Mutating a minibinder against a Sphingomonadales peroxidase

Target sequence: MPFLTYLKGDGLGEVLDRERERYAGFMLMGQQIMIEDAELSTVDRELIAAYVSALNDCSFCHGTHEAIARAFGADPVVLATMIADPASDKIPPKLSALLVYAKKLTETPSRLTQADADRVLAGGWSEQALSDLVAVVAYFAMANRLADGHGIEALDKAGNQAVANFVKDNGYPMIERIMAPIGKQSV

Starting binder sequence: MRELFERIMSIDLNHPKLSPEAREDVKKMKKPLRKLDKEGKKKELKGLLQYFHFYIQEFLKYIQQ

The predicted pose of the binder on its target:
Amino acid sequence: MPFLTYLKGDGLGEVLDRERERYAGFMLMGQQIMIEDAELSTVDRELIAAYVSALNDCSFCHGTHEAIARAFGADPVVLATMIADPASDKIPPKLSALLVYAKKLTETPSRLTQADADRVLAGGWSEQALSDLVAVVAYFAMANRLADGHGIEALDKAGNQAVANFVKDNGYPMIERIMAPIGKQSV
Amino acid sequence: MRELFERIMSIDLNHPKLSPEAREDVKKMKKPLRKLDKEGKKKELKGLLQYFHFYIQEFLKYIQQ
Repeated sequence: MPFLTYLKGDGLGEVLDRERERYAGFMLMGQQIMIEDAELSTVDRELIAAYVSALNDCSFCHGTHEAIARAFGADPVVLATMIADPASDKIPPKLSALLVYAKKLTETPSRLTQADADRVLAGGWSEQALSDLVAVVAYFAMANRLADGHGIEALDKAGNQAVANFVKDNGYPMIERIMAPIGKQSV
Repeated sequence: MRELFERIMSIDLNHPKLSPEAREDVKKMKKPLRKLDKEGKKKELKGLLQYFHFYIQEFLKYIQQ
């Protein structure tokens, strides 16, 4: 059960909707960071989202985004290995470069150095891809805290799988209709 | 959750605020939800409704204005 008496246990979305003016921008950022086209692929962003959520022990966000990452083709060996050792030789070196940076950004962000960034670039990533990774980590740091701070429970395994199947097959219906007035307006 | 399900399933596809694109989005959302409900897949239905809660509620509020 969530921590606050006005929450019915209907997930993180209940928190967001109760204060939709407060969180409309957060939802727009989620669309822009995770759903719209970016230098990082959809599967890589979902993998990073799952990784950050696992590092922060957010079972709600970890369970759902791991399932989505798998549905988009994330390697099960990477998913099983990355939490214990993002530098494992079982992980492709290019992807390991992202995960190692994501770990340090999650756990000790002020200790990042130019050398850390250079290793990601040397691993074959563009500067834009590194910026995309930073955005995903920061977005999920907030999402993880909103969920855990309100006592939001993880979905059942079947629920996570249904979400993953839906997103893979249908994307995010309505999001373009709902968010266009806020963020997709041309300048 | 049951209330949210009933509200989205009750959306009138002929509602004057629904553009053709929005109508198609509503159909894409309703179809998997209806299927899961008919099949008695309660955990799956709950998961979808929880994950899409904000989007469904924002859309319902837009239509009711």

The site on the peroxidase combined a largely hydrophobic surface, including M27, V163, F166, Y172 and I178, with charged residues such as D17, R20 and R177. The 65-residue binder laid its third helix across this site, while its second helix met the target around F166, P173 and R177. All structures and effects described here were computed, not measured, and may not reflect real binding.

1. The first candidate carried E44Y+G47V+F59V. In the starting binder, E44 lay against target A158 and A162, G47 grazed L155, G159 and V163, and F59 rested on M174 and I178. Swapped in together, the mutations were predicted to impair binding severely. No reliable pose emerged. Crowding at 44 or 47 and lost hydrophobic surface at 59 were all possible causes. The starting binder remained the working design.

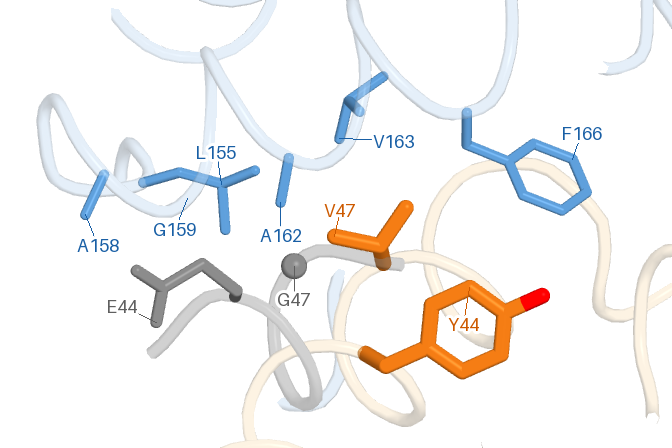
G47V and E44Y near target L155, A158, G159, A162 and V163, with old side chains gray, new ones orange and target residues blue. Dashes in these pictures mark polar contacts in a single prediction; only those that persist from model to model count as bonds in the text.

2. K61R replaced a lysine that formed a salt bridge with target D17 and lay against the like-charged R20. Following this mutation, the binder was expected to bind more tightly. Arginine kept the same partners, so the contacts alone did not explain the gain, though its broad guanidinium group may pair better with a carboxylate and stack against another arginine. K61R entered the working design.

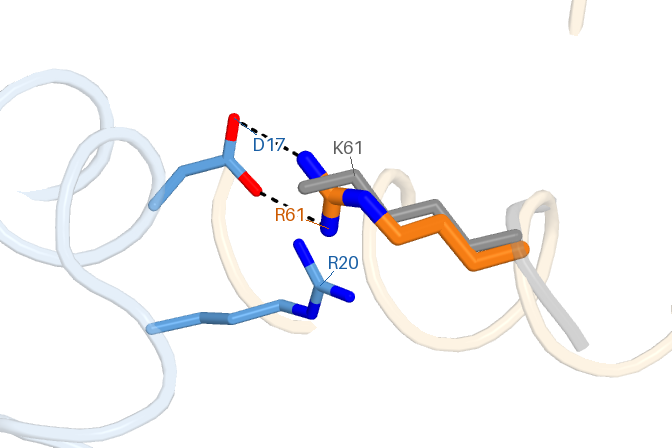
K61R beside target D17 and R20.

3. Next came E44R+Q50S+R61V. E44 touched target A158 and A162, Q50 hydrogen-bonded to the G9 backbone and touched D10, G11 and L155, and R61 paired with D17. The set left a much weaker predicted binder and was dropped. R44 still met both alanines, but the short S50 had only a hydrogen bond to the D10 backbone, and V61 lost the salt bridge. Any of the three could have contributed.

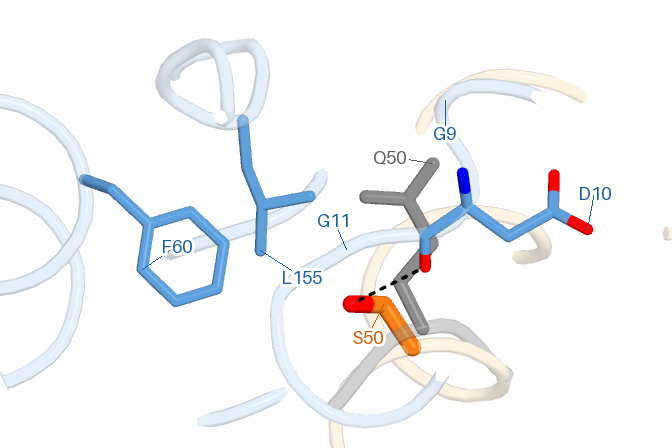
Q50S near target G9, D10, G11 and L155.

4. E21D shortened a second-helix residue that had no steady target contact in the working design. Swapped in, it made little difference to predicted binding. D21 formed a salt bridge with target R177, while binder D25 lost contact with M174. Exposed ion pairs often gain little over contact with water, which may have been the case here. E21 stayed.

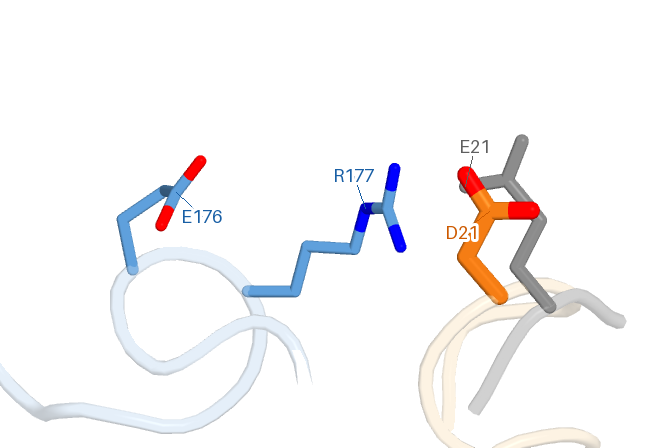
E21D near target E176 and R177.

5. E44L alone put a hydrophobic side chain in place of the glutamate lying against target A158 and A162. Following it, the binder was expected to bind far less tightly. The model found no convincing arrangement of the complex. Leucine might seem a natural partner for alanines, and the contacts did not explain the loss, but a single substitution at 44 was evidently enough to cause it. E44 was retained.

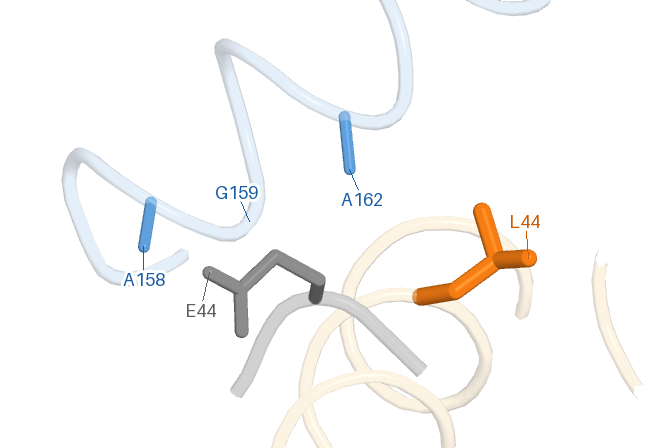
E44L, laid onto the earlier design's pose, beside target A158, G159 and A162.

6. H53Y enlarged a ring that rested on target G13, E14 and D17. It left the binder about equally good in the prediction. Tyrosine kept those neighbors and also reached D10. Glycine's lack of a side chain probably left room for either ring, with little to gain from the acidic rim. The working design was unchanged.

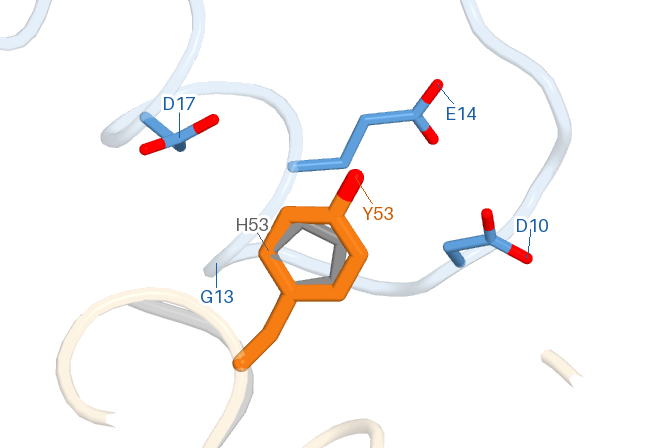
H53Y against target D10, G13, E14 and D17.

7. This candidate combined K43N+E44V+E58R. K43 touched target D156, E44 touched A158 and A162, and E58 formed a salt bridge with R20 while sitting near D17. Swapped into the working design, the trio sharply impaired predicted binding and was discarded. N43 hydrogen-bonded to D156, V44 lost A162, and R58 lay against R20, A24 and M179 without the salt bridge. Putting a positive charge beside R20 plausibly hurt, but the change at 44 was also suspect.

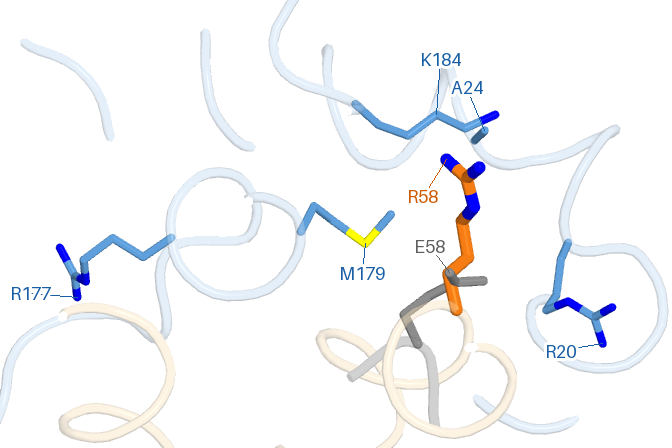
E58R near target R20, A24 and M179.

8. G47A added a methyl group where the binder only brushed target L155, G159 and V163. Following it, the binder was expected to bind about as tightly as before. Alanine settled against L155 and G159, and binder K43 gained a salt bridge with D156, but binder Q50 lost L155. There seemed to be room for a methyl group, without net benefit. G47 was kept.

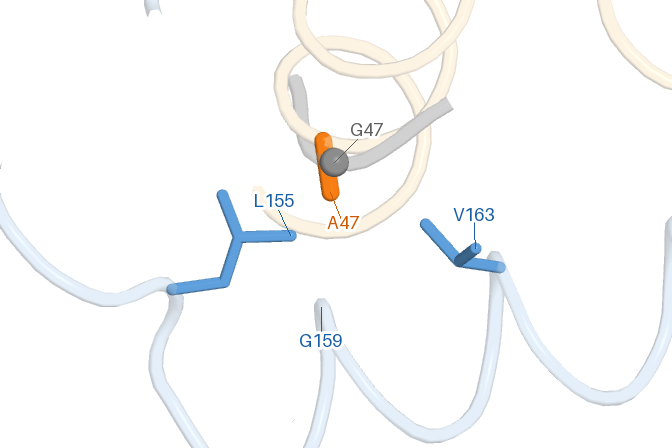
G47A facing target L155, G159 and V163.

9. Y51F removed the hydroxyl from a tyrosine that nestled among target T64, V163 and Y172 and hydrogen-bonded to Y172. It left predicted affinity essentially level. Phenylalanine gave up the hydrogen bond, kept all those neighbors and added I68, suggesting that the ring mattered more than its hydroxyl. The mutation was not adopted at this point.

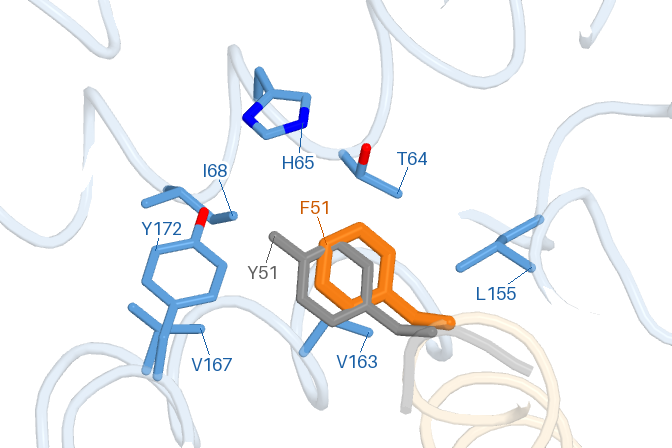
Y51F among target T64, I68, V163 and Y172.

10. H53E+Y55F+R61Y altered three contact residues. H53 lay on target G13, E14 and D17, Y55 on M27, Y172 and I178, and R61 paired with D17. Swapped in, the combination impaired predicted binding and was set aside. The pose moved, and F55 now touched I35, P173 and I175. E53 brought a negative charge close to D17, while Y61 could not form the salt bridge. A poorer charge match around D17 was a reasonable explanation, though no mutation was isolated.

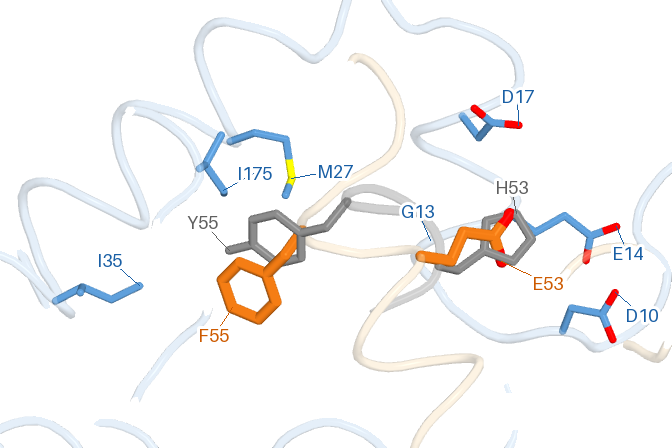
H53E and Y55F with target G13, D17, M27, I35 and I175.

11. In E44D+L48F+R61L, the outgoing E44 touched target A158 and A162, L48 fitted against A162, V163 and F166, and R61 bridged to D17. Following these mutations, the binder was expected to bind much less tightly. D44 kept only A158, F48 only F166, and L61 only R20. A shorter acid and a bulkier ring may have fitted this target helix poorly, on top of the lost ion pair. None was carried forward.

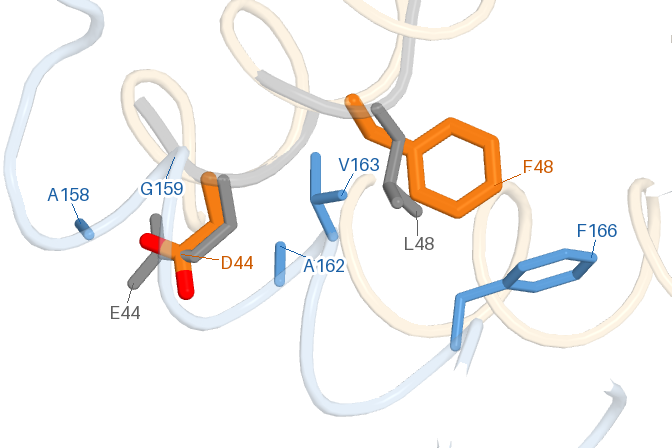
L48F and E44D along target A158, A162, V163 and F166.

12. The next candidate was A22Q+Y55R+I56K. A22 had no steady target contact, Y55 sat against M27, Y172 and I178, and I56 skimmed M174. The mutations left a weaker predicted binder and were not kept. In a shifted pose, Q22 hydrogen-bonded to target E176, and K56 formed a salt bridge with E176 and a hydrogen bond to the M174 backbone. R55 touched only P173. The new polar contacts perhaps could not repay the loss of an aromatic ring from a hydrophobic patch.

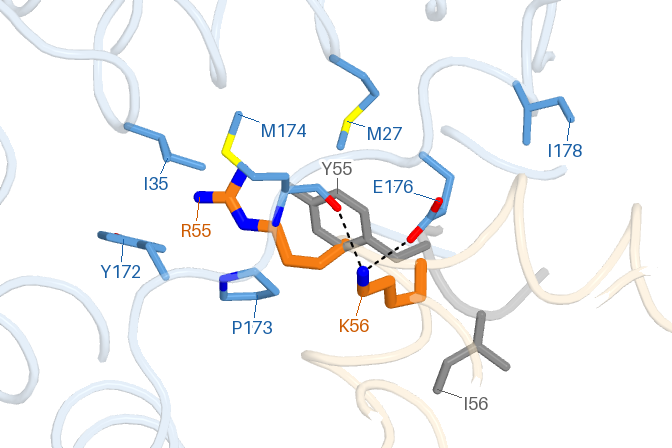
Y55R and I56K near target M27, Y172, P173, M174, E176 and I178.

13. K28E+F52M+I56M changed both contacting helices. K28 touched target P173, F52 lay against F166 and Y172, and I56 made glancing contact with M174. Swapped into the working design, they greatly impaired predicted binding and were dropped. E28 met M174 instead of P173, M52 kept F166 but lost Y172, and M56 had no steady partner. Flexible methionine may have been a poor substitute for a ring among aromatic neighbors, although its share of the loss was unknown.

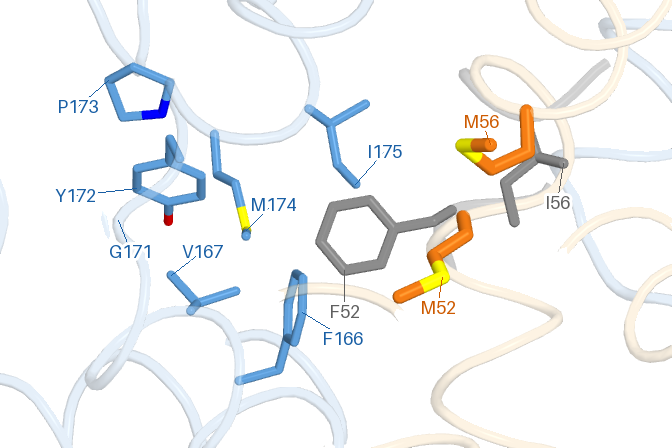
F52M and I56M near target F166, Y172, P173 and M174.

14. E44Y+Y55L+E58M replaced the glutamate on target A158 and A162, the tyrosine on M27, Y172 and I178, and the glutamate paired with R20. Following this set, the binder was expected to bind far less tightly. There was no dependable pose from which to read contacts. Since a mutation at 44 had been so costly alone, the result said little about 55 or 58. The working design stood.

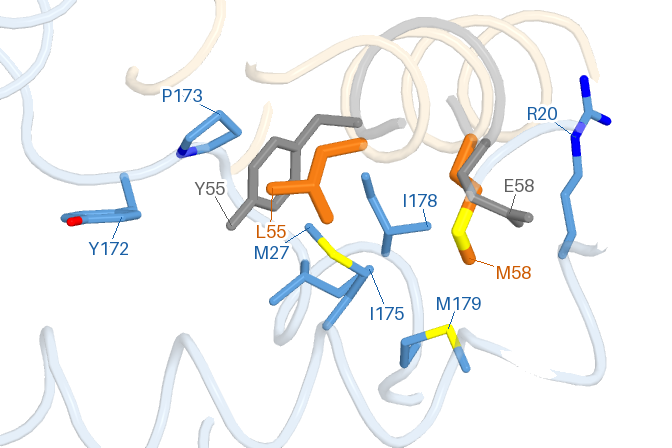
Y55L and E58M near target R20, M27, Y172, I175 and I178.

15. G47S+Y55D+Q57E introduced polar and acidic groups. G47 lay lightly on target L155, G159 and V163, Y55 contacted M27, Y172 and I178, and Q57 touched D17. The set left a much weaker predicted binder and was discarded. S47 met L155 and G159, D55 reached only P173, and E57 sat against the like-charged D17. Stripping the ring from the hydrophobic patch and adding repulsion were both plausible costs.

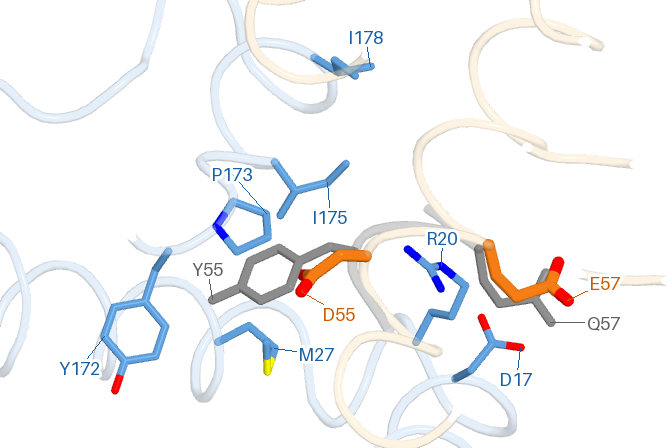
Y55D and Q57E with target D17, M27, Y172, P173 and I178.

16. Y55F was then tried alone, on the tyrosine that touched target M27, Y172 and I178. Swapped in, it did not appreciably alter predicted binding. Phenylalanine kept M27 and exchanged the other partners for P173 and I175. The hydroxyl thus appeared dispensable, which pointed to H53E or R61Y as the likelier cause of the loss in candidate 10. Y55 stayed.

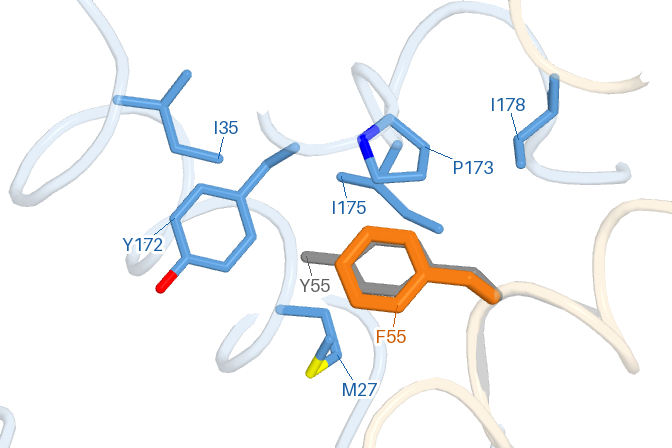
Y55F among target M27, Y172, P173, I175 and I178.

17. Y51F+H53Y+Y62I joined two previously tested mutations with a new one. Y51 touched target T64, V163 and Y172, hydrogen-bonding to the last, H53 rested on G13, E14 and D17, and Y62 had no steady contact. Following these mutations, the binder was expected to bind more tightly. F51 kept its neighbors without the hydrogen bond, Y53 added D10, and I62 reached I178. Binder F52 also gained P173, and binder F54 gained I175. The first two mutations had been roughly neutral alone, so I62 may have helped by extending the hydrophobic contact, but a joint effect was also possible. All three entered the working design.

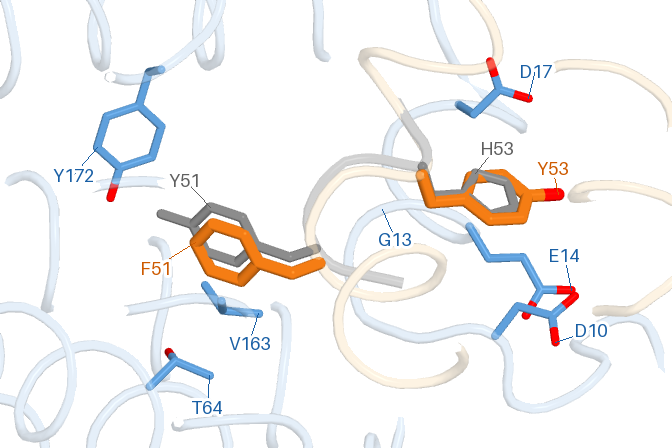
Y51F and H53Y with target D10, G13, E14, D17, T64, V163 and Y172.

The best design therefore carried Y51F+H53Y+K61R+Y62I. It had a confidently modelled interface and was predicted to bind far better than the starting binder.

Final binder sequence: MRELFERIMSIDLNHPKLSPEAREDVKKMKKPLRKLDKEGKKKELKGLLQFFYFYIQEFLRIIQQ

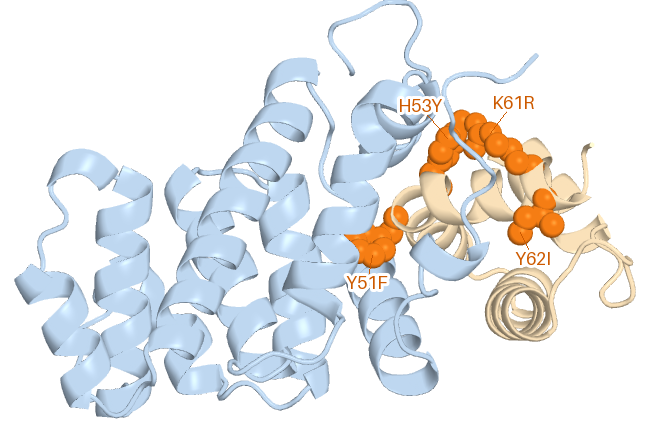
The whole final complex, with the target pale blue, the binder pale orange and side chains that differ from the start shown as orange spheres.

For this target, the predictions favored a hydrophobic face on the binder's third helix. L48 and F52 covered the area around target F166, an aromatic ring at 51 met T64, V163 and Y172, and F54, Y55, F59 and I62 covered the surface from M27 to I178. Either tyrosine or phenylalanine served at 51 and 55, histidine or tyrosine at 53, and glycine or alanine at 47. The second helix added M29 and P32 against target F166, and D25 against R177.

Around that face, the predictions favored arginine at binder position 61 for target D17, and the best design kept E58 for target R20 and Q50 for the G9 backbone. They also favored leaving binder E44 alone, since every candidate that changed it fared far worse. On the weaker evidence of combined mutations, they argued against non-aromatic residues at 52 and 55, a ring at 48, extra acids at 53 or 57 beside target D17, and giving up the salt bridges made by 58 and 61.